Student: The target is a MarR family transcriptional regulator from Actinomycetota: MRNEPEPNWLDDEEMDAWIQVAILLSRLPHALDAQLLRDAQLTHFEYEVLASLSEAPDRTLRMSTLAELANGSLSRLSHVVTRLEKREWVQRRPCPEDGRYTNASLTGAGWDKVVETAPGYAANVRELVVDRLSRAQLRQLAAIGRRINGIPPGSRQPTAYRSSTTPDSKARD

The starting binder is a nanobody: DVQLQASGGGSVQAGGSLRLSCVASQNLSSNVARGWYRQVPGSQRERVALIFRRNSDYAGSVEGRFTISRDNAKNSIYLQMNNLKPEDSAVYYCRALDNKVYWGQGTQVTVSS

In silico complex, binder last:
Amino acid sequence: MRNEPEPNWLDDEEMDAWIQVAILLSRLPHALDAQLLRDAQLTHFEYEVLASLSEAPDRTLRMSTLAELANGSLSRLSHVVTRLEKREWVQRRPCPEDGRYTNASLTGAGWDKVVETAPGYAANVRELVVDRLSRAQLRQLAAIGRRINGIPPGSRQPTAYRSSTTPDSKARD
Amino acid sequence: DVQLQASGGGSVQAGGSLRLSCVASQNLSSNVARGWYRQVPGSQRERVALIFRRNSDYAGSVEGRFTISRDNAKNSIYLQMNNLKPEDSAVYYCRALDNKVYWGQGTQVTVSS
Repeated sequence: MRNEPEPNWLDDEEMDAWIQVAILLSRLPHALDAQLLRDAQLTHFEYEVLASLSEAPDRTLRMSTLAELANGSLSRLSHVVTRLEKREWVQRRPCPEDGRYTNASLTGAGWDKVVETAPGYAANVRELVVDRLSRAQLRQLAAIGRRINGIPPGSRQPTAYRSSTTPDSKARD
Repeated sequence: DVQLQASGGGSVQAGGSLRLSCVASQNLSSNVARGWYRQVPGSQRERVALIFRRNSDYAGSVEGRFTISRDNAKNSIYLQMNNLKPEDSAVYYCRALDNKVYWGQGTQVTVSS
């Protein structure tokens, strides 16, 4: 806690910045869901699960790692994975190295689903965010995001948006 | 619109190797799925190899013998075909899936026994 006797209220400029973030948090998830539901019969979170697996070595991640997409909620993730399993896009199996843990793997059909869905998703992200910004604003947005999402005490790994998986970096690997 | 230009086909004896190339008219991100398909007369095109982001996928009949690769600096993908068999004889097409599907022209591969 900030140890002040009264709240450290946001000033007008700080409040305006926060309001813009709050509007994005309200409107952007809805817009992302709308495009994916229309074009691919997926929610945004379902697509993020599939996309994250598609980037992973052997198209496989431990469920606990994948739960980062749900802010650590294995319960929420497991519900979604069950739906994706019913569609035969994902399979769960015990981790070979330690049977107490469960891995989620992308099936061939699931991989094909990501491949066909990715172009429309990218076009929607461009329309909603990327193409509205100058190159300088885009660089600032990335810097702001990294700063707000800084490394807490102890390390954590990025999700499907890992910087190491950018097209240029991945192509050179 | 993207133009794809395939090359590298030819005739070889069984057990030989060929390398196909496909150059795109513009830079394509690794988020654009790219691949090779083949077709014999009277049959549908079948997927041979696909590269998308970090991963590649192969038809079972070519796994271990063919390798797809990508060179973004040259806007190109390649198909290295080793230990060729007469069954691999076909017209080979490259494909890109961006906002729509783009096909290159075919290049003939003929493997004689």

Where do they meet?

Tutor: Mostly on a helical face of the target. Numbering each chain sequentially, binder Leu50 and Phe52 in CDR2 rest against target Trp111 and Val115, and Leu97 in CDR3 also meets Val115. Around them, binder Arg47, Arg53 and Asp57 form salt bridges with target Asp112, Glu55 and Arg59, respectively. All structures here are models, and the effects on binding are computed from them, not measured.

Student: What does S30K do?

Tutor: Binder Ser30, in CDR1, has no steady partner. The mutant comes out behind in the prediction, so the starting design stays. It has no reliable docked position, leaving the cause unclear.

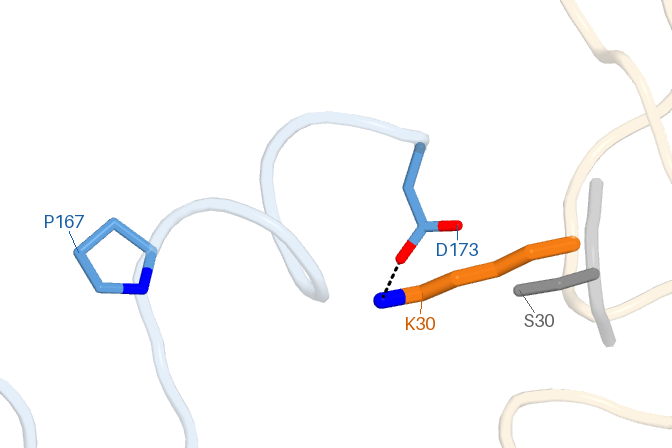
S30K near target Pro167 and Asp173, with the old side chain gray, the new one orange and target residues blue. In every panel, a dashed line is a polar contact in that particular model; the text follows the consensus of the predictions, so the two can differ.

Student: And A33G/I51N/L97I?

Tutor: Binder Ala33 in CDR1 grazes target Val115, Ile51 in CDR2 has no steady contact, and Leu97 leans on Val115. The modelled interaction gets much stronger, making this the best design so far. The binder shifts, and Ile97 reaches target Glu116 as well as Val115. Binder Arg47 gains a hydrogen bond to the backbone of target Gly108, and the Leu50 backbone gains one to target Trp111. Isoleucine's branching may fit better, but the three replacements share the credit.

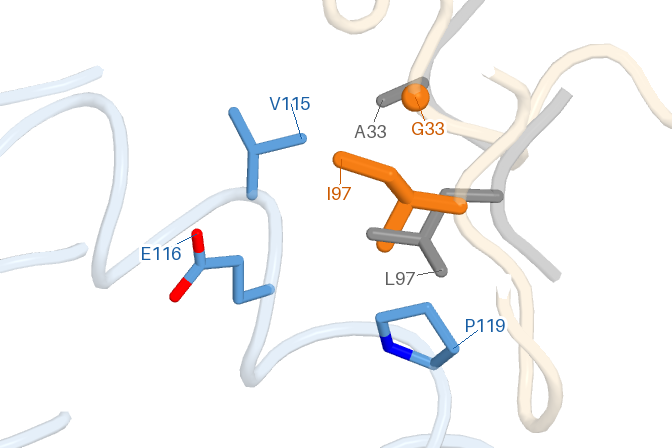
L97I and A33G beside target Val115, Glu116 and Pro119.

Student: Building on that, what about S30P/G33T/L50I/R53H?

Tutor: Binder Ser30 and Arg53 now hydrogen-bond to the target's C-terminal tail, Gly33 brushes target Val115, and Leu50 lies against Trp111, Asp112 and Val115. This mutant is expected to be a much weaker binder and is dropped. Its placement is uncertain, though reshaping the closely packed position 50 could contribute.

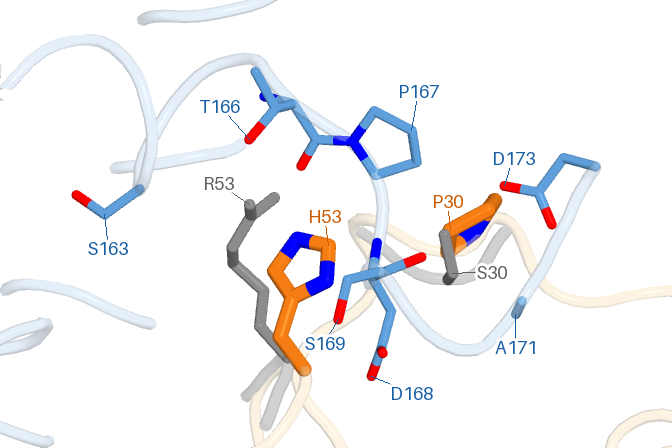
R53H and S30P laid onto the earlier design's pose, near target Ser163, Thr166 and Asp168.

Student: How does N51I/D57E/I97N/D98A fare?

Tutor: Binder Asp57 pairs with target Arg59 and Ile97 covers Val115 and Glu116, while Asn51 and Asp98 only skim target Trp111 and Pro119. The mutant falls far behind in the prediction, with no dependable pose. A polar residue at 97 or a longer acid at 57 might spoil the fit.

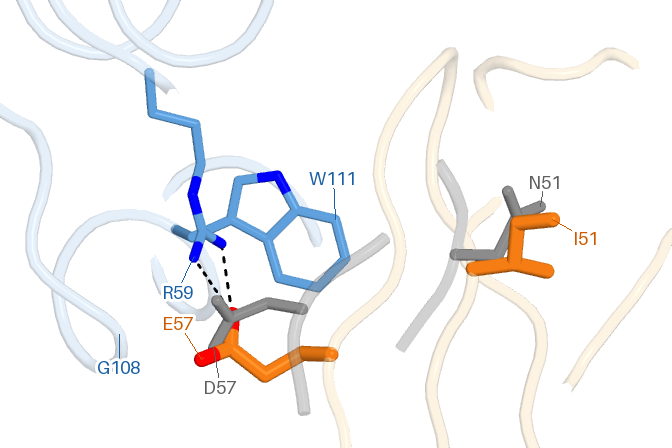
D57E and N51I with target Arg59, Gly108 and Trp111.

Student: What about N99T?

Tutor: Binder Asn99, in CDR3, sits against target Pro119 and hydrogen-bonds to the Gly120 backbone. The modelled interaction gets stronger, and Thr99 is carried forward. It keeps the proline contact without that hydrogen bond, while binder Arg54 gains a salt bridge to target Asp168. Threonine's methyl group may suit the nonpolar proline ring.

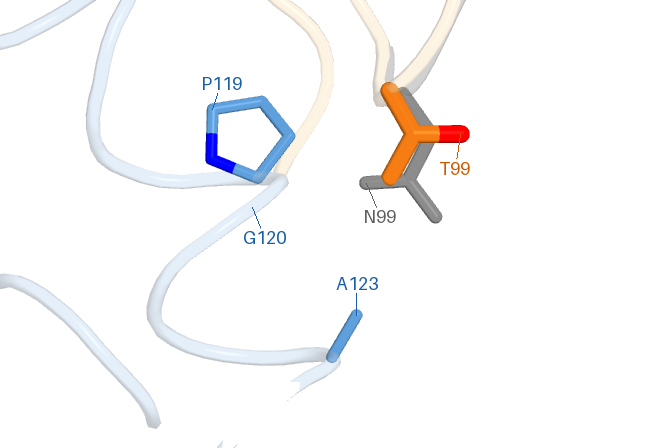
N99T beside target Pro119, Gly120 and Ala123.

Student: And N31S?

Tutor: Binder Asn31, in CDR1, only brushes target Pro119 and Pro167. The prediction comes out about level, so Asn31 stays. Serine has no steady contact, and binder Ile97 picks up target Val115. Asparagine's light contacts probably contribute little.

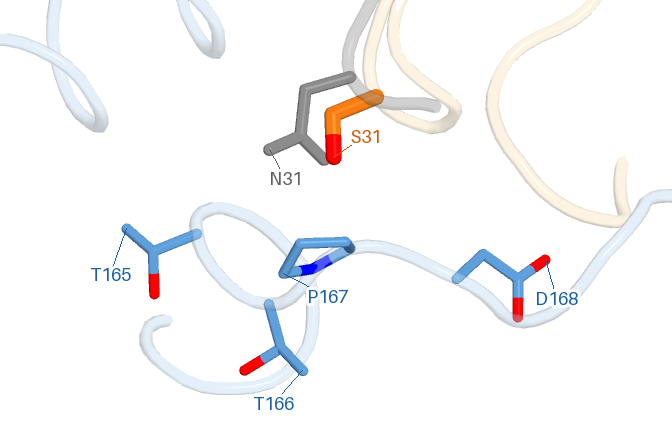
N31S near target Thr165, Thr166, Pro167 and Asp168.

Student: What happens with S30K/R53N/I97N?

Tutor: Binder Ser30 grazes target Asp168, Arg53 lies against it and bonds to the Thr166 backbone, and Ile97 meets target Glu116. A much weaker binder is expected, and the mutant is set aside. It cannot be placed with confidence. Both S30K and I97N appear in earlier losing mutants, so either is a suspect.

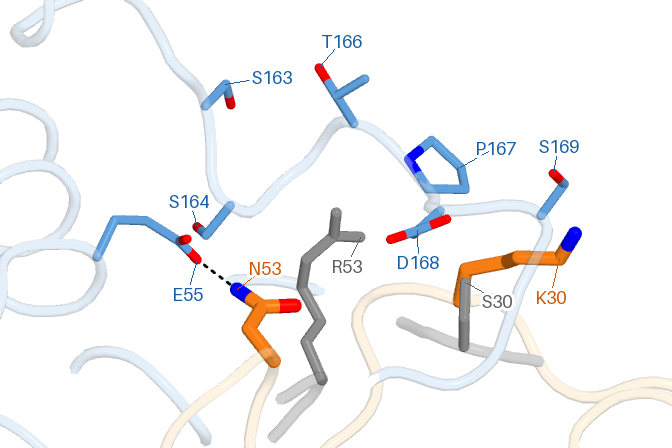
R53N and S30K near target Glu55, Thr166 and Asp168.

Student: What does R95N do?

Tutor: Binder Arg95, in CDR3, makes only glancing contact with target Glu116. The modelled interaction gets weaker, so arginine stays. Asn95 has no steady partner, and binder Arg47 and Leu50 lose their hydrogen bonds, although Arg53 gains a salt bridge to target Glu55. A long, positive side chain near Glu116 may help seat the binder.

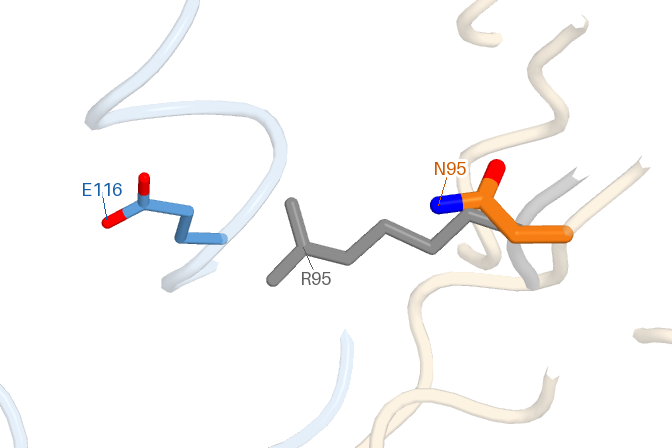
R95N beside target Glu116.

Student: And N31E/F52I/D57F?

Tutor: Binder Asn31 is peripheral, Phe52 covers target Trp111, Val115 and Ala118, and Asp57 pairs with target Arg59. This one comes out far behind in the prediction and is discarded. No trustworthy pose emerges. Removing both the aromatic ring at 52 and the charge at 57 is a plausible cause.

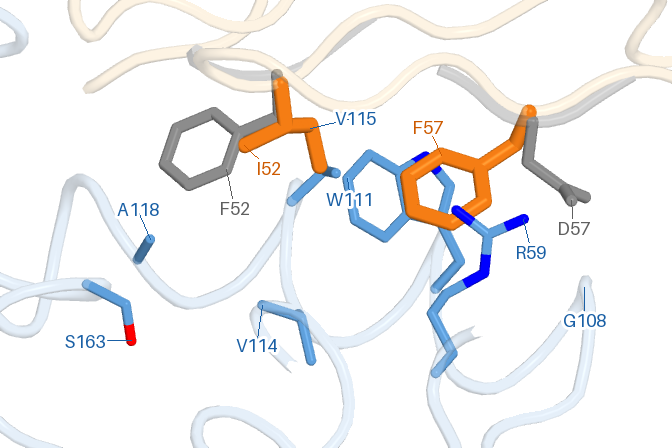
D57F and F52I laid onto the earlier design's pose, with target Arg59, Trp111, Val115 and Ala118.

Student: How about G33N/R54T/S56R?

Tutor: Binder Gly33 skims target Val115. In CDR2, Arg54 pairs with target Asp168, and the Ser56 backbone hydrogen-bonds to target Arg59. The modelled interaction gets much weaker, and nothing is kept. Crowding at 33 is possible, but the docking is too uncertain to tell.

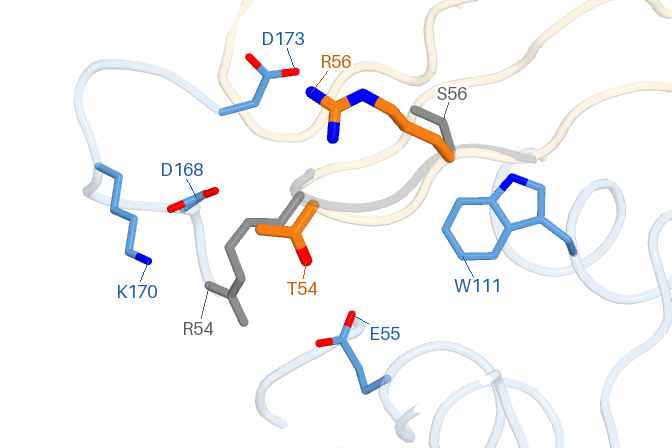
R54T and S56R laid onto the earlier design's pose, near target Glu55, Trp111 and Asp168.

Student: What comes of N51R/R53S/D98E?

Tutor: Binder Asn51 grazes target Trp111 and Val115, Arg53 holds target Thr166 and Asp168, and Asp98 brushes Pro119. The prediction puts this mutant far behind the best design so far. Arg51 forms salt bridges with target Asp168 and Asp173, Ser53 meets Ser163, and Glu98 stays marginal. Meanwhile, binder Leu50 loses its packing against Trp111, and Arg54 its salt bridge. New charge pairs with the tail apparently cannot make up for what is lost.

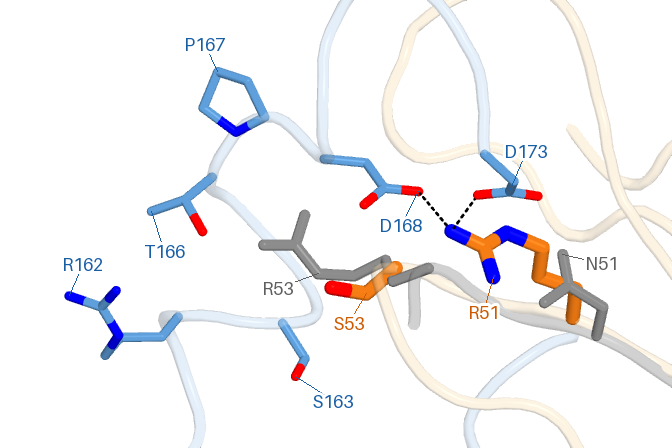
R53S and N51R with target Ser163, Asp168 and Asp173.

Student: And R53K/R54D/D57N/D98T?

Tutor: Binder Arg53 and Arg54 engage the tail, Asp57 pairs with target Arg59, and Asp98 skims Pro119. The mutant is expected to bind much more weakly and is dropped. Lys53 still bonds to target Thr166 and Thr98 makes little contact, but Asp54 now faces the like charge of target Asp168. Asn57 trades its salt bridge for hydrogen bonds to target Gly108 and Asp112. Both charge changes probably hurt, though neither is tested alone.

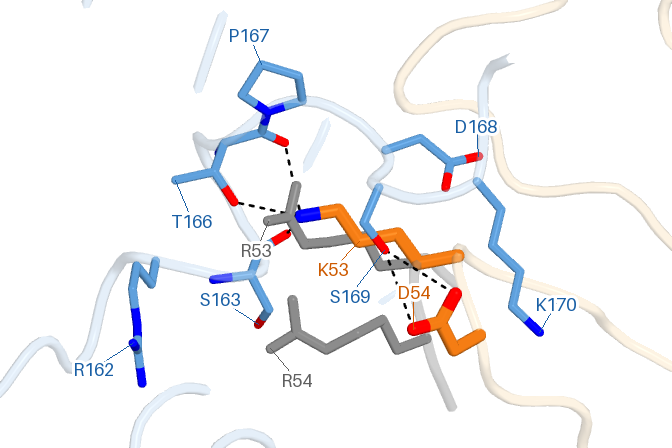
R53K and R54D near target Thr166, Asp168, Ser169 and Lys170.

Student: What about N51I/F52W/R54G/N55S?

Tutor: All are in CDR2. Binder Asn51 makes light contact, Phe52 covers target Trp111, Val115 and Ala118, Arg54 pairs with Asp168, and Asn55 rests on Trp111. The mutant comes out ahead in the prediction and becomes the best design so far. Trp52 keeps phenylalanine's partners and adds target Val114, while Ile51 and Ser55 touch only lightly and Gly54 has no steady contact. The larger ring may fill this hydrophobic patch well enough to offset the lost salt bridge and a lost Leu50 hydrogen bond, but its effect is not isolated.

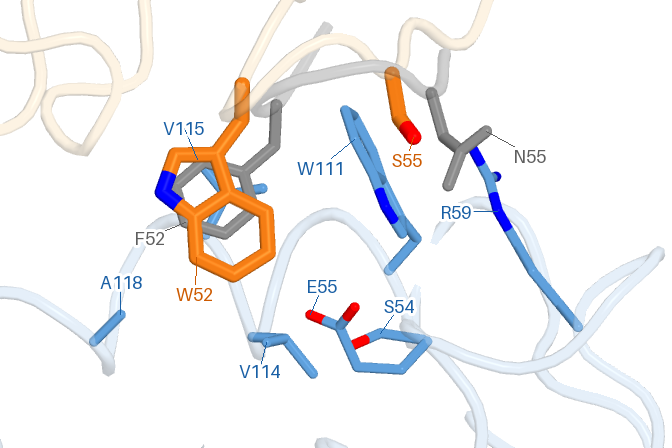
F52W and N55S with target Arg59, Trp111, Val114, Val115 and Ala118.

Student: From there, what does G33H/S56A/D57S/I97L do?

Tutor: Binder Gly33 brushes target Val115, Ser56 and Asp57 hold target Arg59, and Ile97 lies on Glu116. The modelled interaction gets far weaker, so these replacements are left behind. There is no reliable structure to inspect. Bulk at 33, lost charge at 57 and altered shape at 97 are all candidates.

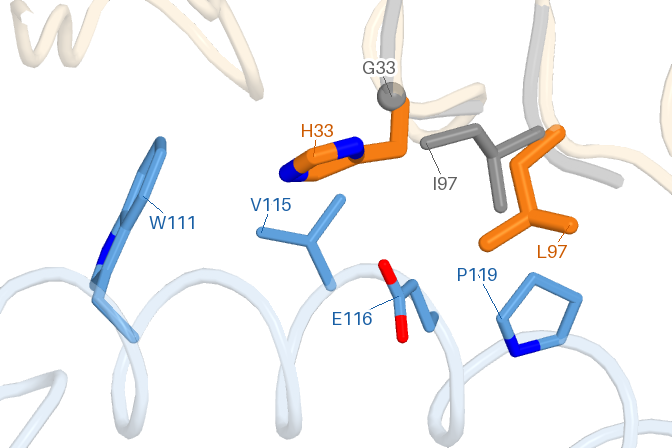
I97L and G33H laid onto the earlier design's pose, beside target Trp111, Val115, Glu116 and Pro119.

Student: And I97L alone?

Tutor: Binder Ile97 rests against target Glu116. With leucine, the design comes out far behind in the prediction, so isoleucine stays. Leu97 still touches Glu116, but the salt bridge that binder Arg95 now makes to that residue disappears. The two side chains are the same size, which suggests that branching next to the backbone helps position this part of CDR3.

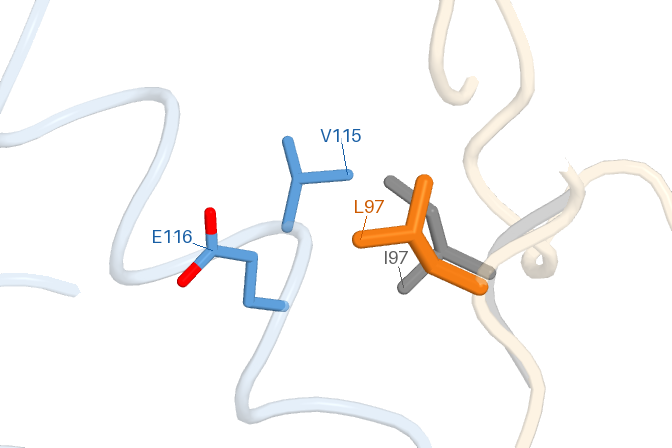
I97L beside target Val115 and Glu116.

Student: What about S56R alone?

Tutor: Binder Ser56 hydrogen-bonds to target Arg59 through its backbone. The modelled interaction is essentially unchanged, and serine is retained. The pose shifts and binder Ser55 settles against target Trp111, but Arg56 keeps the same bond, presumably because it needs no particular side chain.

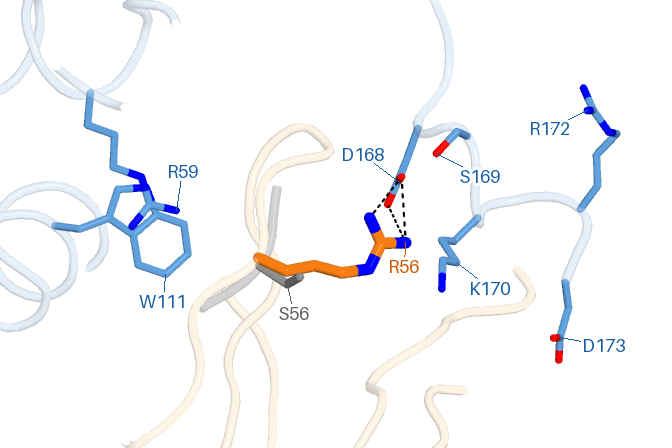
S56R near target Arg59, Trp111 and Asp168.

Student: Which design is best overall?

Tutor: The one carrying A33G/F52W/R54G/N55S/L97I/N99T, with position 51 back at its original isoleucine. It is expected to be a much stronger binder than the start, with moderate confidence in the modelled interface. Its sequence is: DVQLQASGGGSVQAGGSLRLSCVASQNLSSNVGRGWYRQVPGSQRERVALIWRGSSDYAGSVEGRFTISRDNAKNSIYLQMNNLKPEDSAVYYCRAIDTKVYWGQGTQVTVSS

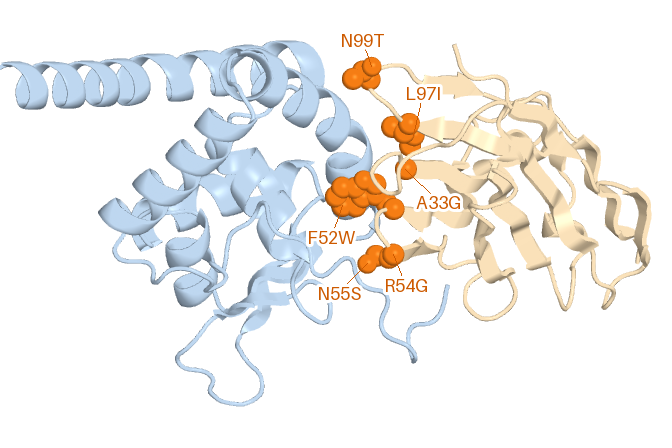
The whole final complex, with the target pale blue, the binder pale orange and side chains that differ from the start as orange spheres.

Student: So what does this target want from a binder?

Tutor: The predictions favor hydrophobic cover for target Trp111, Val114, Val115 and Ala118, supplied by binder Leu50 and a large aromatic at 52. Around that patch they favor complementary charges: binder Arg47 with target Asp112, Arg53 with Glu55, Asp57 with Arg59, and Arg95 with Glu116. The clearest evidence, from single replacements, is in CDR3, where they prefer arginine to asparagine at 95, isoleucine to leucine at 97, and threonine to asparagine at 99, against target Pro119. The binder tolerates serine at 31 and arginine at 56.

They disfavor lysine at binder position 30. They also argue against replacing Asp57, enlarging Gly33 or trading helix contacts for salt bridges to the target's tail, though those warnings rest on mutants with several replacements at once.